# Designing a minibinder against an actinomycete sigma-70 factor

The target is an Actinomycetes DNA-directed RNA polymerase sigma-70 factor, or possibly one domain of it. Its site is mostly helical, with hydrophobic patches bordered by basic side chains.

Target sequence: MPLDEISARWVADLQATGAVREDAHARLHDLLLRAARAEVGRRSGRVRLSGVELDDLAYQAAADAMLAVLGKLAGFRGESRFTTWAYKFVMLEVSAKIGRHFWTRKPTLPLDEADWERIPARFGLSSENEAEWRELMDAFRHSMEHELNERQRLIFKAIVLDGVPLDTLCVELSTNRNAIYKNLYDARRKLRAALVAKGHLSEDAS

Starting minibinder, 78 residues: MRKRKISRRTEIIILVLFAGGYFYNVYLPKALENGEPFDDIDEVIERFIEKEAKWFFGEDYELSEEDMEILKEVVRSQ

Every structure and outcome here is computed, not measured. Each mutant is compared with the parent, the best design so far. Mutated residues always belong to the binder.

## 1. L17M

Problem: L17, in helix 1, touches target I119, M137 and F140. What does methionine do?

Solution: The mutant ranks level with the parent, so L17 stays. Methionine trades target I119 for W116 and L136, apparently an even exchange.

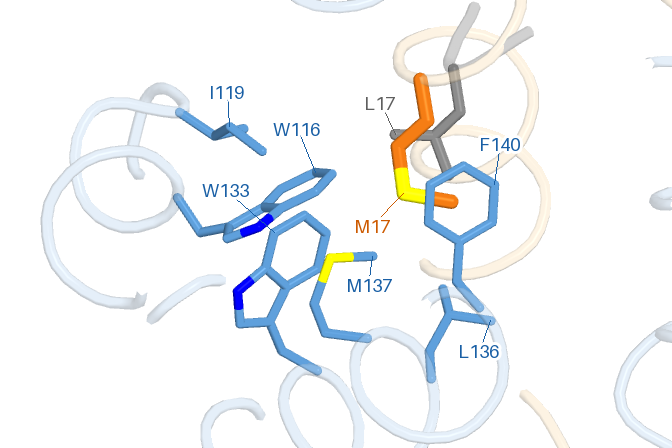
L17M near target M137 and F140, with the old side chain gray, the new orange and target residues blue. In every panel, a dashed line is a polar contact in that particular model; the text counts only contacts that most of the models share.

## 2. F56L

Problem: F56, in helix 2, lies against target R192 and hydrogen-bonds to it through the backbone. How does leucine compare?

Solution: It scores above the parent and is carried forward. L56 keeps the packing without the bond, and binder F18 now reaches R192 too. The smaller side chain may let its neighbors settle.

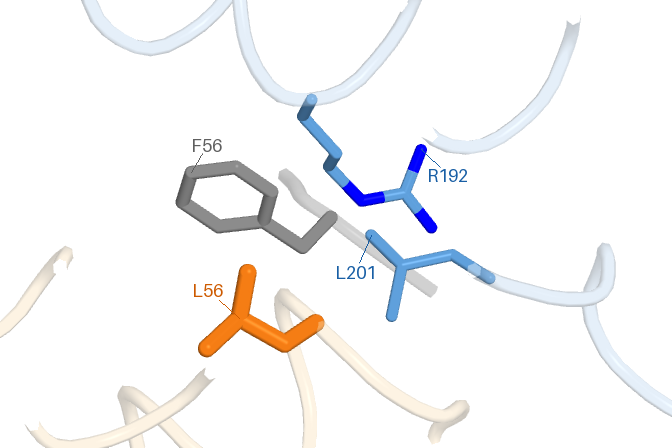
F56L beside target R192 and L201.

## 3. W55F

Problem: Neighboring W55 contacts target R188 and R192. What happens with a smaller ring?

Solution: The ranking hardly moves, and W55 stays. Phenylalanine loses a backbone hydrogen bond to R192 but covers both arginines, which seems sufficient.

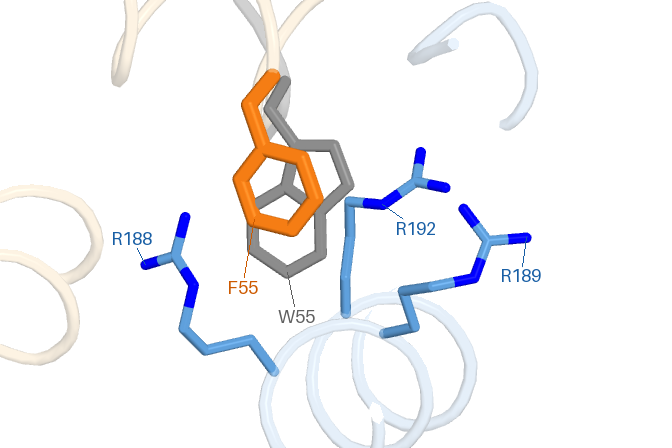
W55F with target R188, R189 and R192.

## 4. L32I

Problem: L32, in helix 1, touches target K88 and L92. Does its branching matter?

Solution: Isoleucine scores about the same and is not adopted. It retains only K88, suggesting the L92 contact adds little.

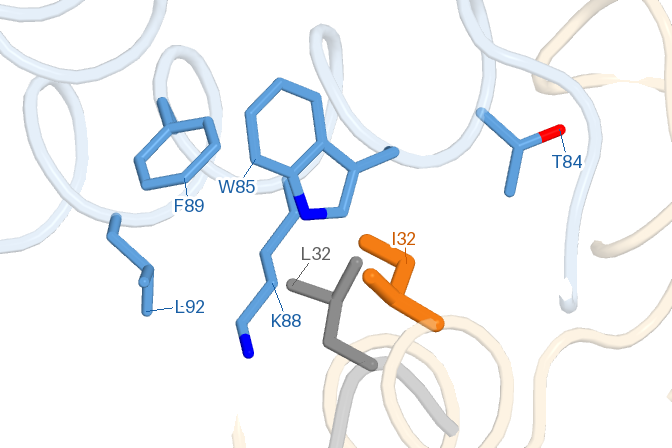
L32I near target K88 and L92.

## 5. F18L

Problem: F18, in helix 1, sits among target F140, R188, L191, R192 and L195. How does leucine fare?

Solution: It underperforms in silico, so F18 stays. Leucine gains target F156 but stops packing against R188, R192 and L195. The ring probably fills this pocket more completely.

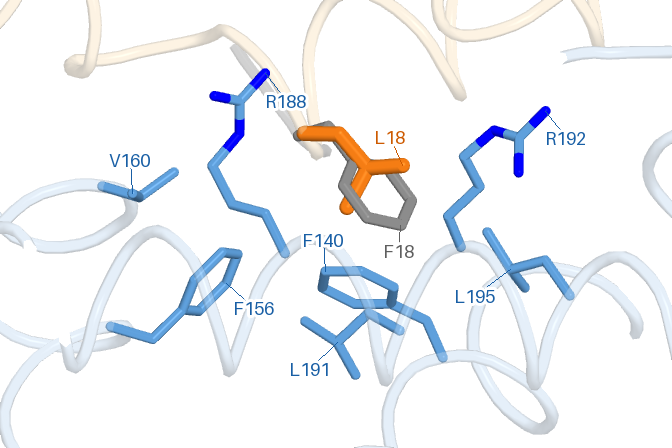
F18L among target F140, F156, L191 and L195.

## 6. G35A

Problem: Loop residue G35 grazes target R77 and E79. What does a methyl group change?

Solution: The mutant ranks alongside the parent, which stands. Alanine only brushes E79, probably too lightly to matter.

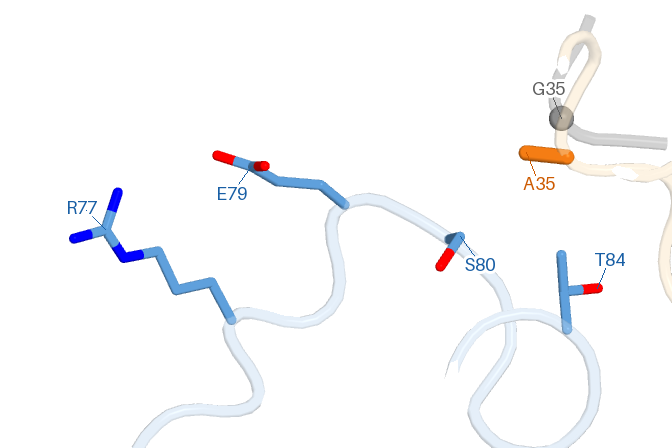
G35A near target R77 and E79.

## 7. V44D

Problem: V44, in helix 2, makes no consistent target contact. What follows from placing an acid there?

Solution: The modelled interface improves, making this the parent. D44 forms a salt bridge with target K88, which likely helps offset the contacts that binder G21 and Y22 lose with target V160.

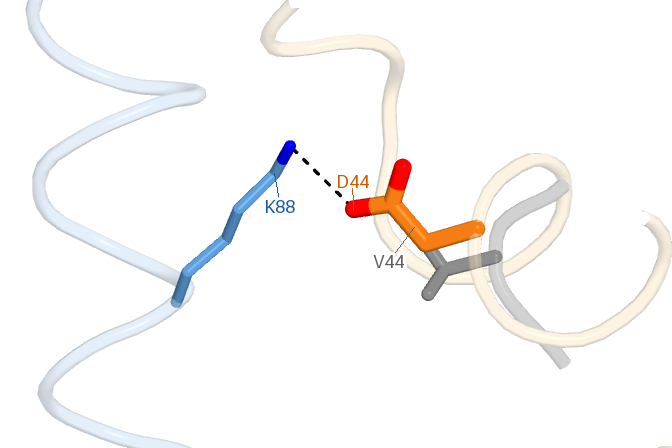
V44D beside target K88.

## 8. Y22L

Problem: Y22, in helix 1, now rests on target L184 and R188. How does leucine rank?

Solution: About equally, and Y22 stays. Leucine keeps both partners, so nonpolar bulk may matter more than aromaticity.

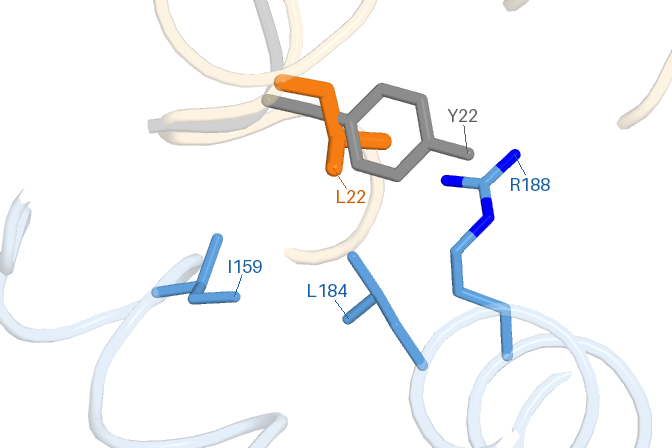
Y22L with target L184 and R188.

## 9. K30I/L56Y

Problem: K30, in helix 1, touches target Y181, while L56 touches target R192. What do isoleucine and tyrosine bring?

Solution: The pair scores below the parent and is dropped. Both contacts persist and Y56 adds a backbone hydrogen bond, but binder F18 loses target R192 and L195. A ring at 56 may crowd F18, consistent with F56L, though K30I could also contribute.

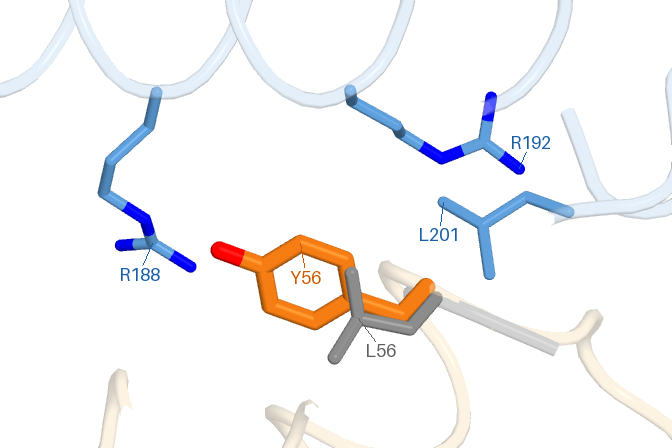
L56Y near target R188, R192 and L201.

## 10. V16W/Y22D

Problem: In helix 1, V16 meets target F123, and Y22 meets target L184 and R188. What if one grows and the other turns acidic?

Solution: The mutant ranks far worse and is discarded. W16 adds target I119 and L161, and D22 pairs with R188, but the binder shifts and its N25 loses contacts. Added bulk at 16, lost packing at 22, or both may be responsible.

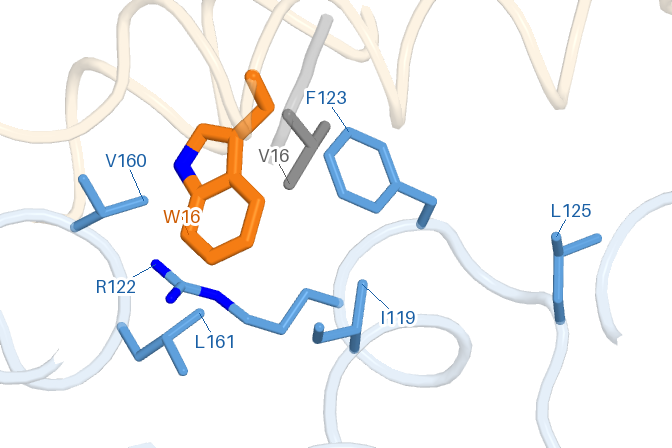
V16W among target I119, F123 and L161.

## 11. N25M/E33R

Problem: In helix 1, N25 touches target I159, P165 and L166 and hydrogen-bonds to the target backbone at V164 and L166. E33 currently lacks a stable partner. How do these replacements fare?

Solution: The modelled interface deteriorates, and the parent stands. M25 gains a backbone bond to target Y181 but loses asparagine's bonds, a plausible cost. R33 finds no steady partner, although its charge could also matter near this basic site.

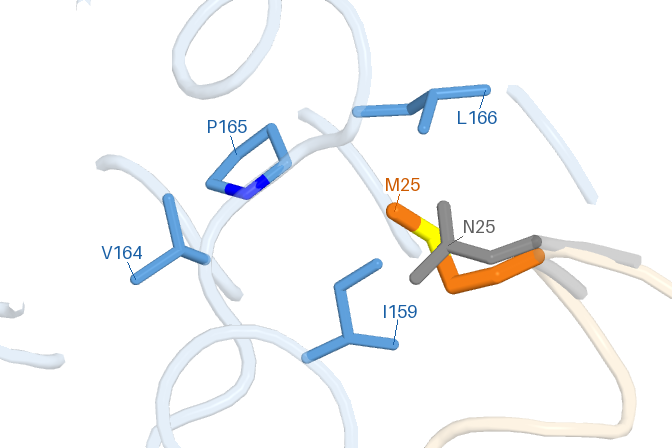
N25M beside target I159, V164, P165 and L166.

## 12. E52W

Problem: E52, in helix 2, forms a salt bridge with target R188. What does tryptophan do?

Solution: It scores far below the parent, so E52 stays. W52 lies against R188 but cannot complement its charge, and binder F18 loses its backbone bond to that arginine. The salt bridge appears important.

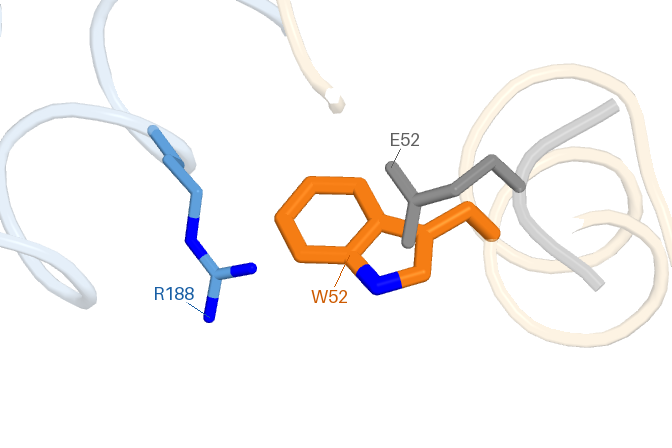
E52W beside target R188.

## 13. N25T/L32I

Problem: N25 bonds to the backbone of target V164 and L166, while L32 now touches target K88 and F89. How do two beta-branched residues compare?

Solution: The mutant outperforms the parent in silico and replaces it. T25 gives up those bonds and sits against target I159 and G163, while I32 meets target K72. Binder G21 regains its backbone bond to target V160, and binder P37 gains one to target R77. This reseating may explain the gain. L32I alone was neutral, which points toward N25T, but that was in an earlier parent.

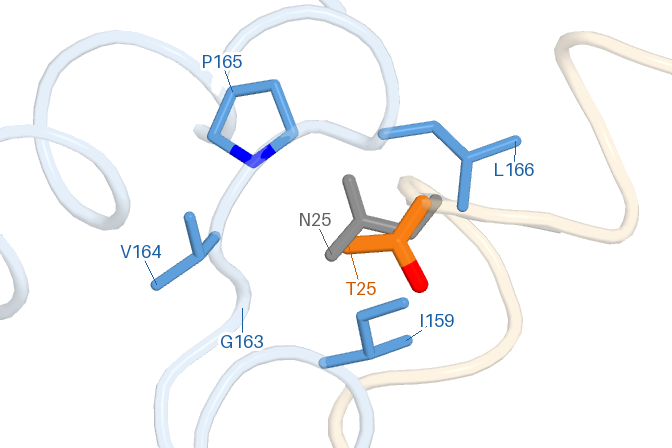
N25T near target I159, G163 and V164.

## 14. G21I/Y22G

Problem: G21 bonds backbone to backbone with target V160, and Y22 covers target L184 and R188. What if bulk moves from 22 to 21?

Solution: The mutant ranks worse and is set aside. I21 keeps the bond and touches target H101, V160 and G163, but G22 only skims V160. Lost packing or glycine's poor helix propensity could be the cause, as could crowding at 21.

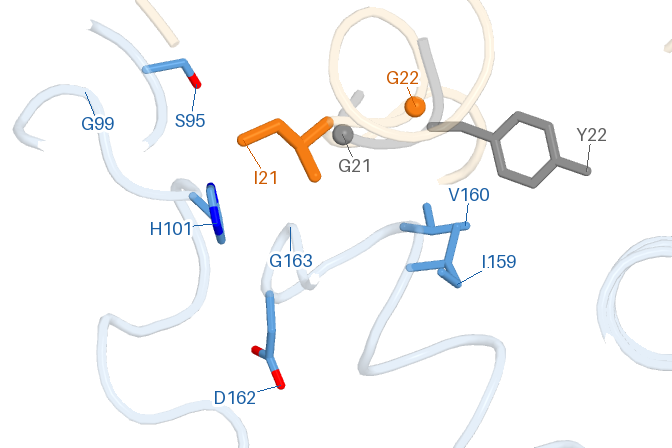
G21I/Y22G near target H101, V160 and G163.

## 15. V74Y/R76Y

Problem: In helix 3, V74 touches target F123 and L125, and R76 contacts target R43 and M91. What do two tyrosines change?

Solution: The ranking is essentially unchanged, and neither is kept. Y74 trades target L125 for P120, while Y76 adds a hydrogen bond to target E39. The contacts do not explain why this brings no gain.

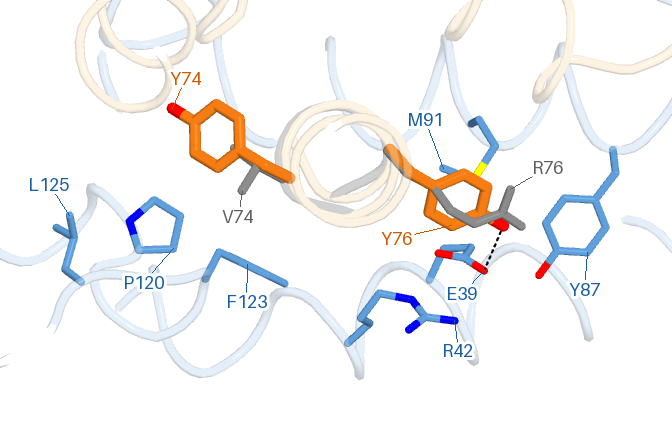
V74Y/R76Y with target E39, M91, P120 and F123.

## 16. T10N

Problem: T10, in helix 1, hydrogen-bonds to target E132. How does asparagine perform?

Solution: It scores on a par with the parent, so T10 stays. N10 touches target L136 instead, suggesting the bond is dispensable.

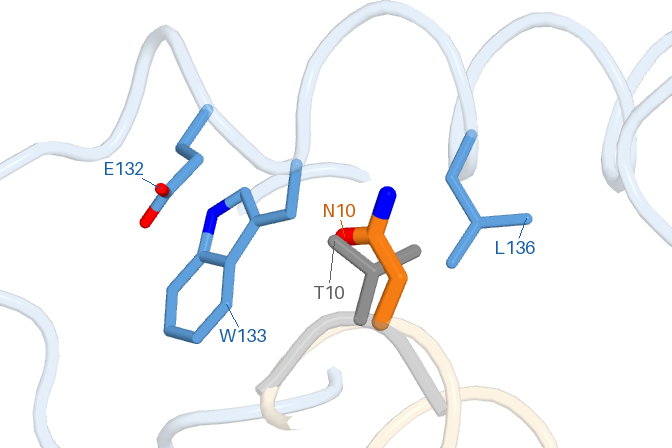
T10N near target E132 and L136.

## 17. D39E

Problem: Loop residue D39 touches target F76, R77, E79 and W85 and bonds to the backbone of target G78 and E79. What does a longer acid do?

Solution: It ranks much the same, and D39 stays. Glutamate adds hydrogen bonds to target R77 and S80 but remains near the like-charged E79. Its greater flexibility may offset the extra bonds.

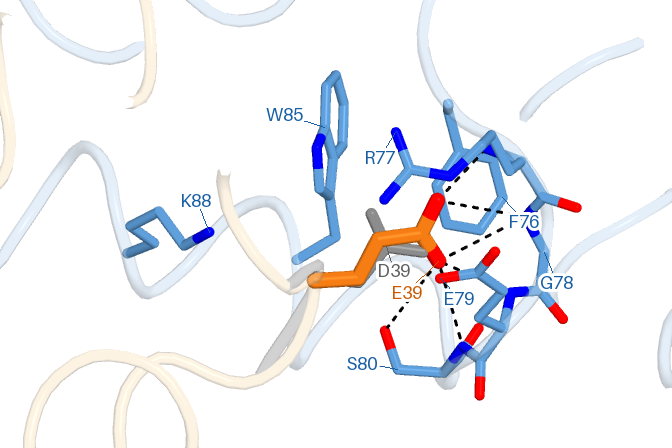
D39E among target R77, E79, S80 and W85.

## What this target wants

The best design is mutant 13, carrying N25T/L32I/V44D/F56L. It ranks far better than the start, and its interface is predicted with confidence.

Final sequence: MRKRKISRRTEIIILVLFAGGYFYTVYLPKAIENGEPFDDIDEDIERFIEKEAKWLFGEDYELSEEDMEILKEVVRSQ

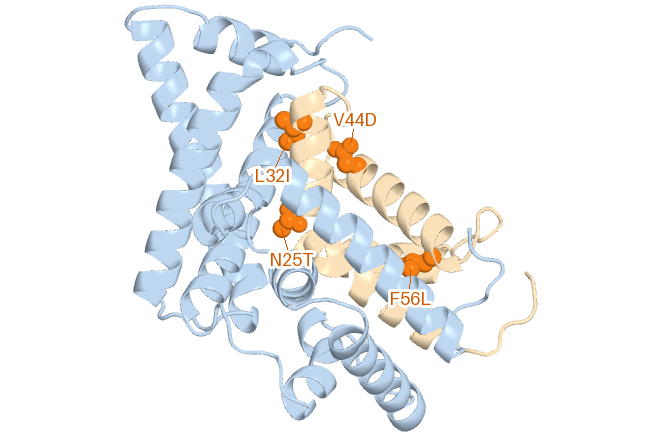
The final complex, with the target pale blue, the binder pale orange and side chains that differ from the start as orange spheres.

The predictions favor a hydrophobic face on binder helix 1, with phenylalanine at 18 filling the pocket around target F140 and L195. Leucine or methionine suits position 17, and tyrosine or leucine suits 22. They also favor acids at binder positions 44 and 52, opposite target K88 and R188, and leucine at 56 against target R192. Threonine at 25, together with isoleucine at 32, is preferred as well.

The models argue against shrinking binder F18 to leucine or trading the E52 charge for bulk. Less certainly, because these mutations came in pairs, they discourage enlarging positions 16 or 21 while stripping nonpolar bulk from 22, and combining N25M with E33R. Extra hydrogen bonds at binder positions 39 and 76 bring no predicted advantage.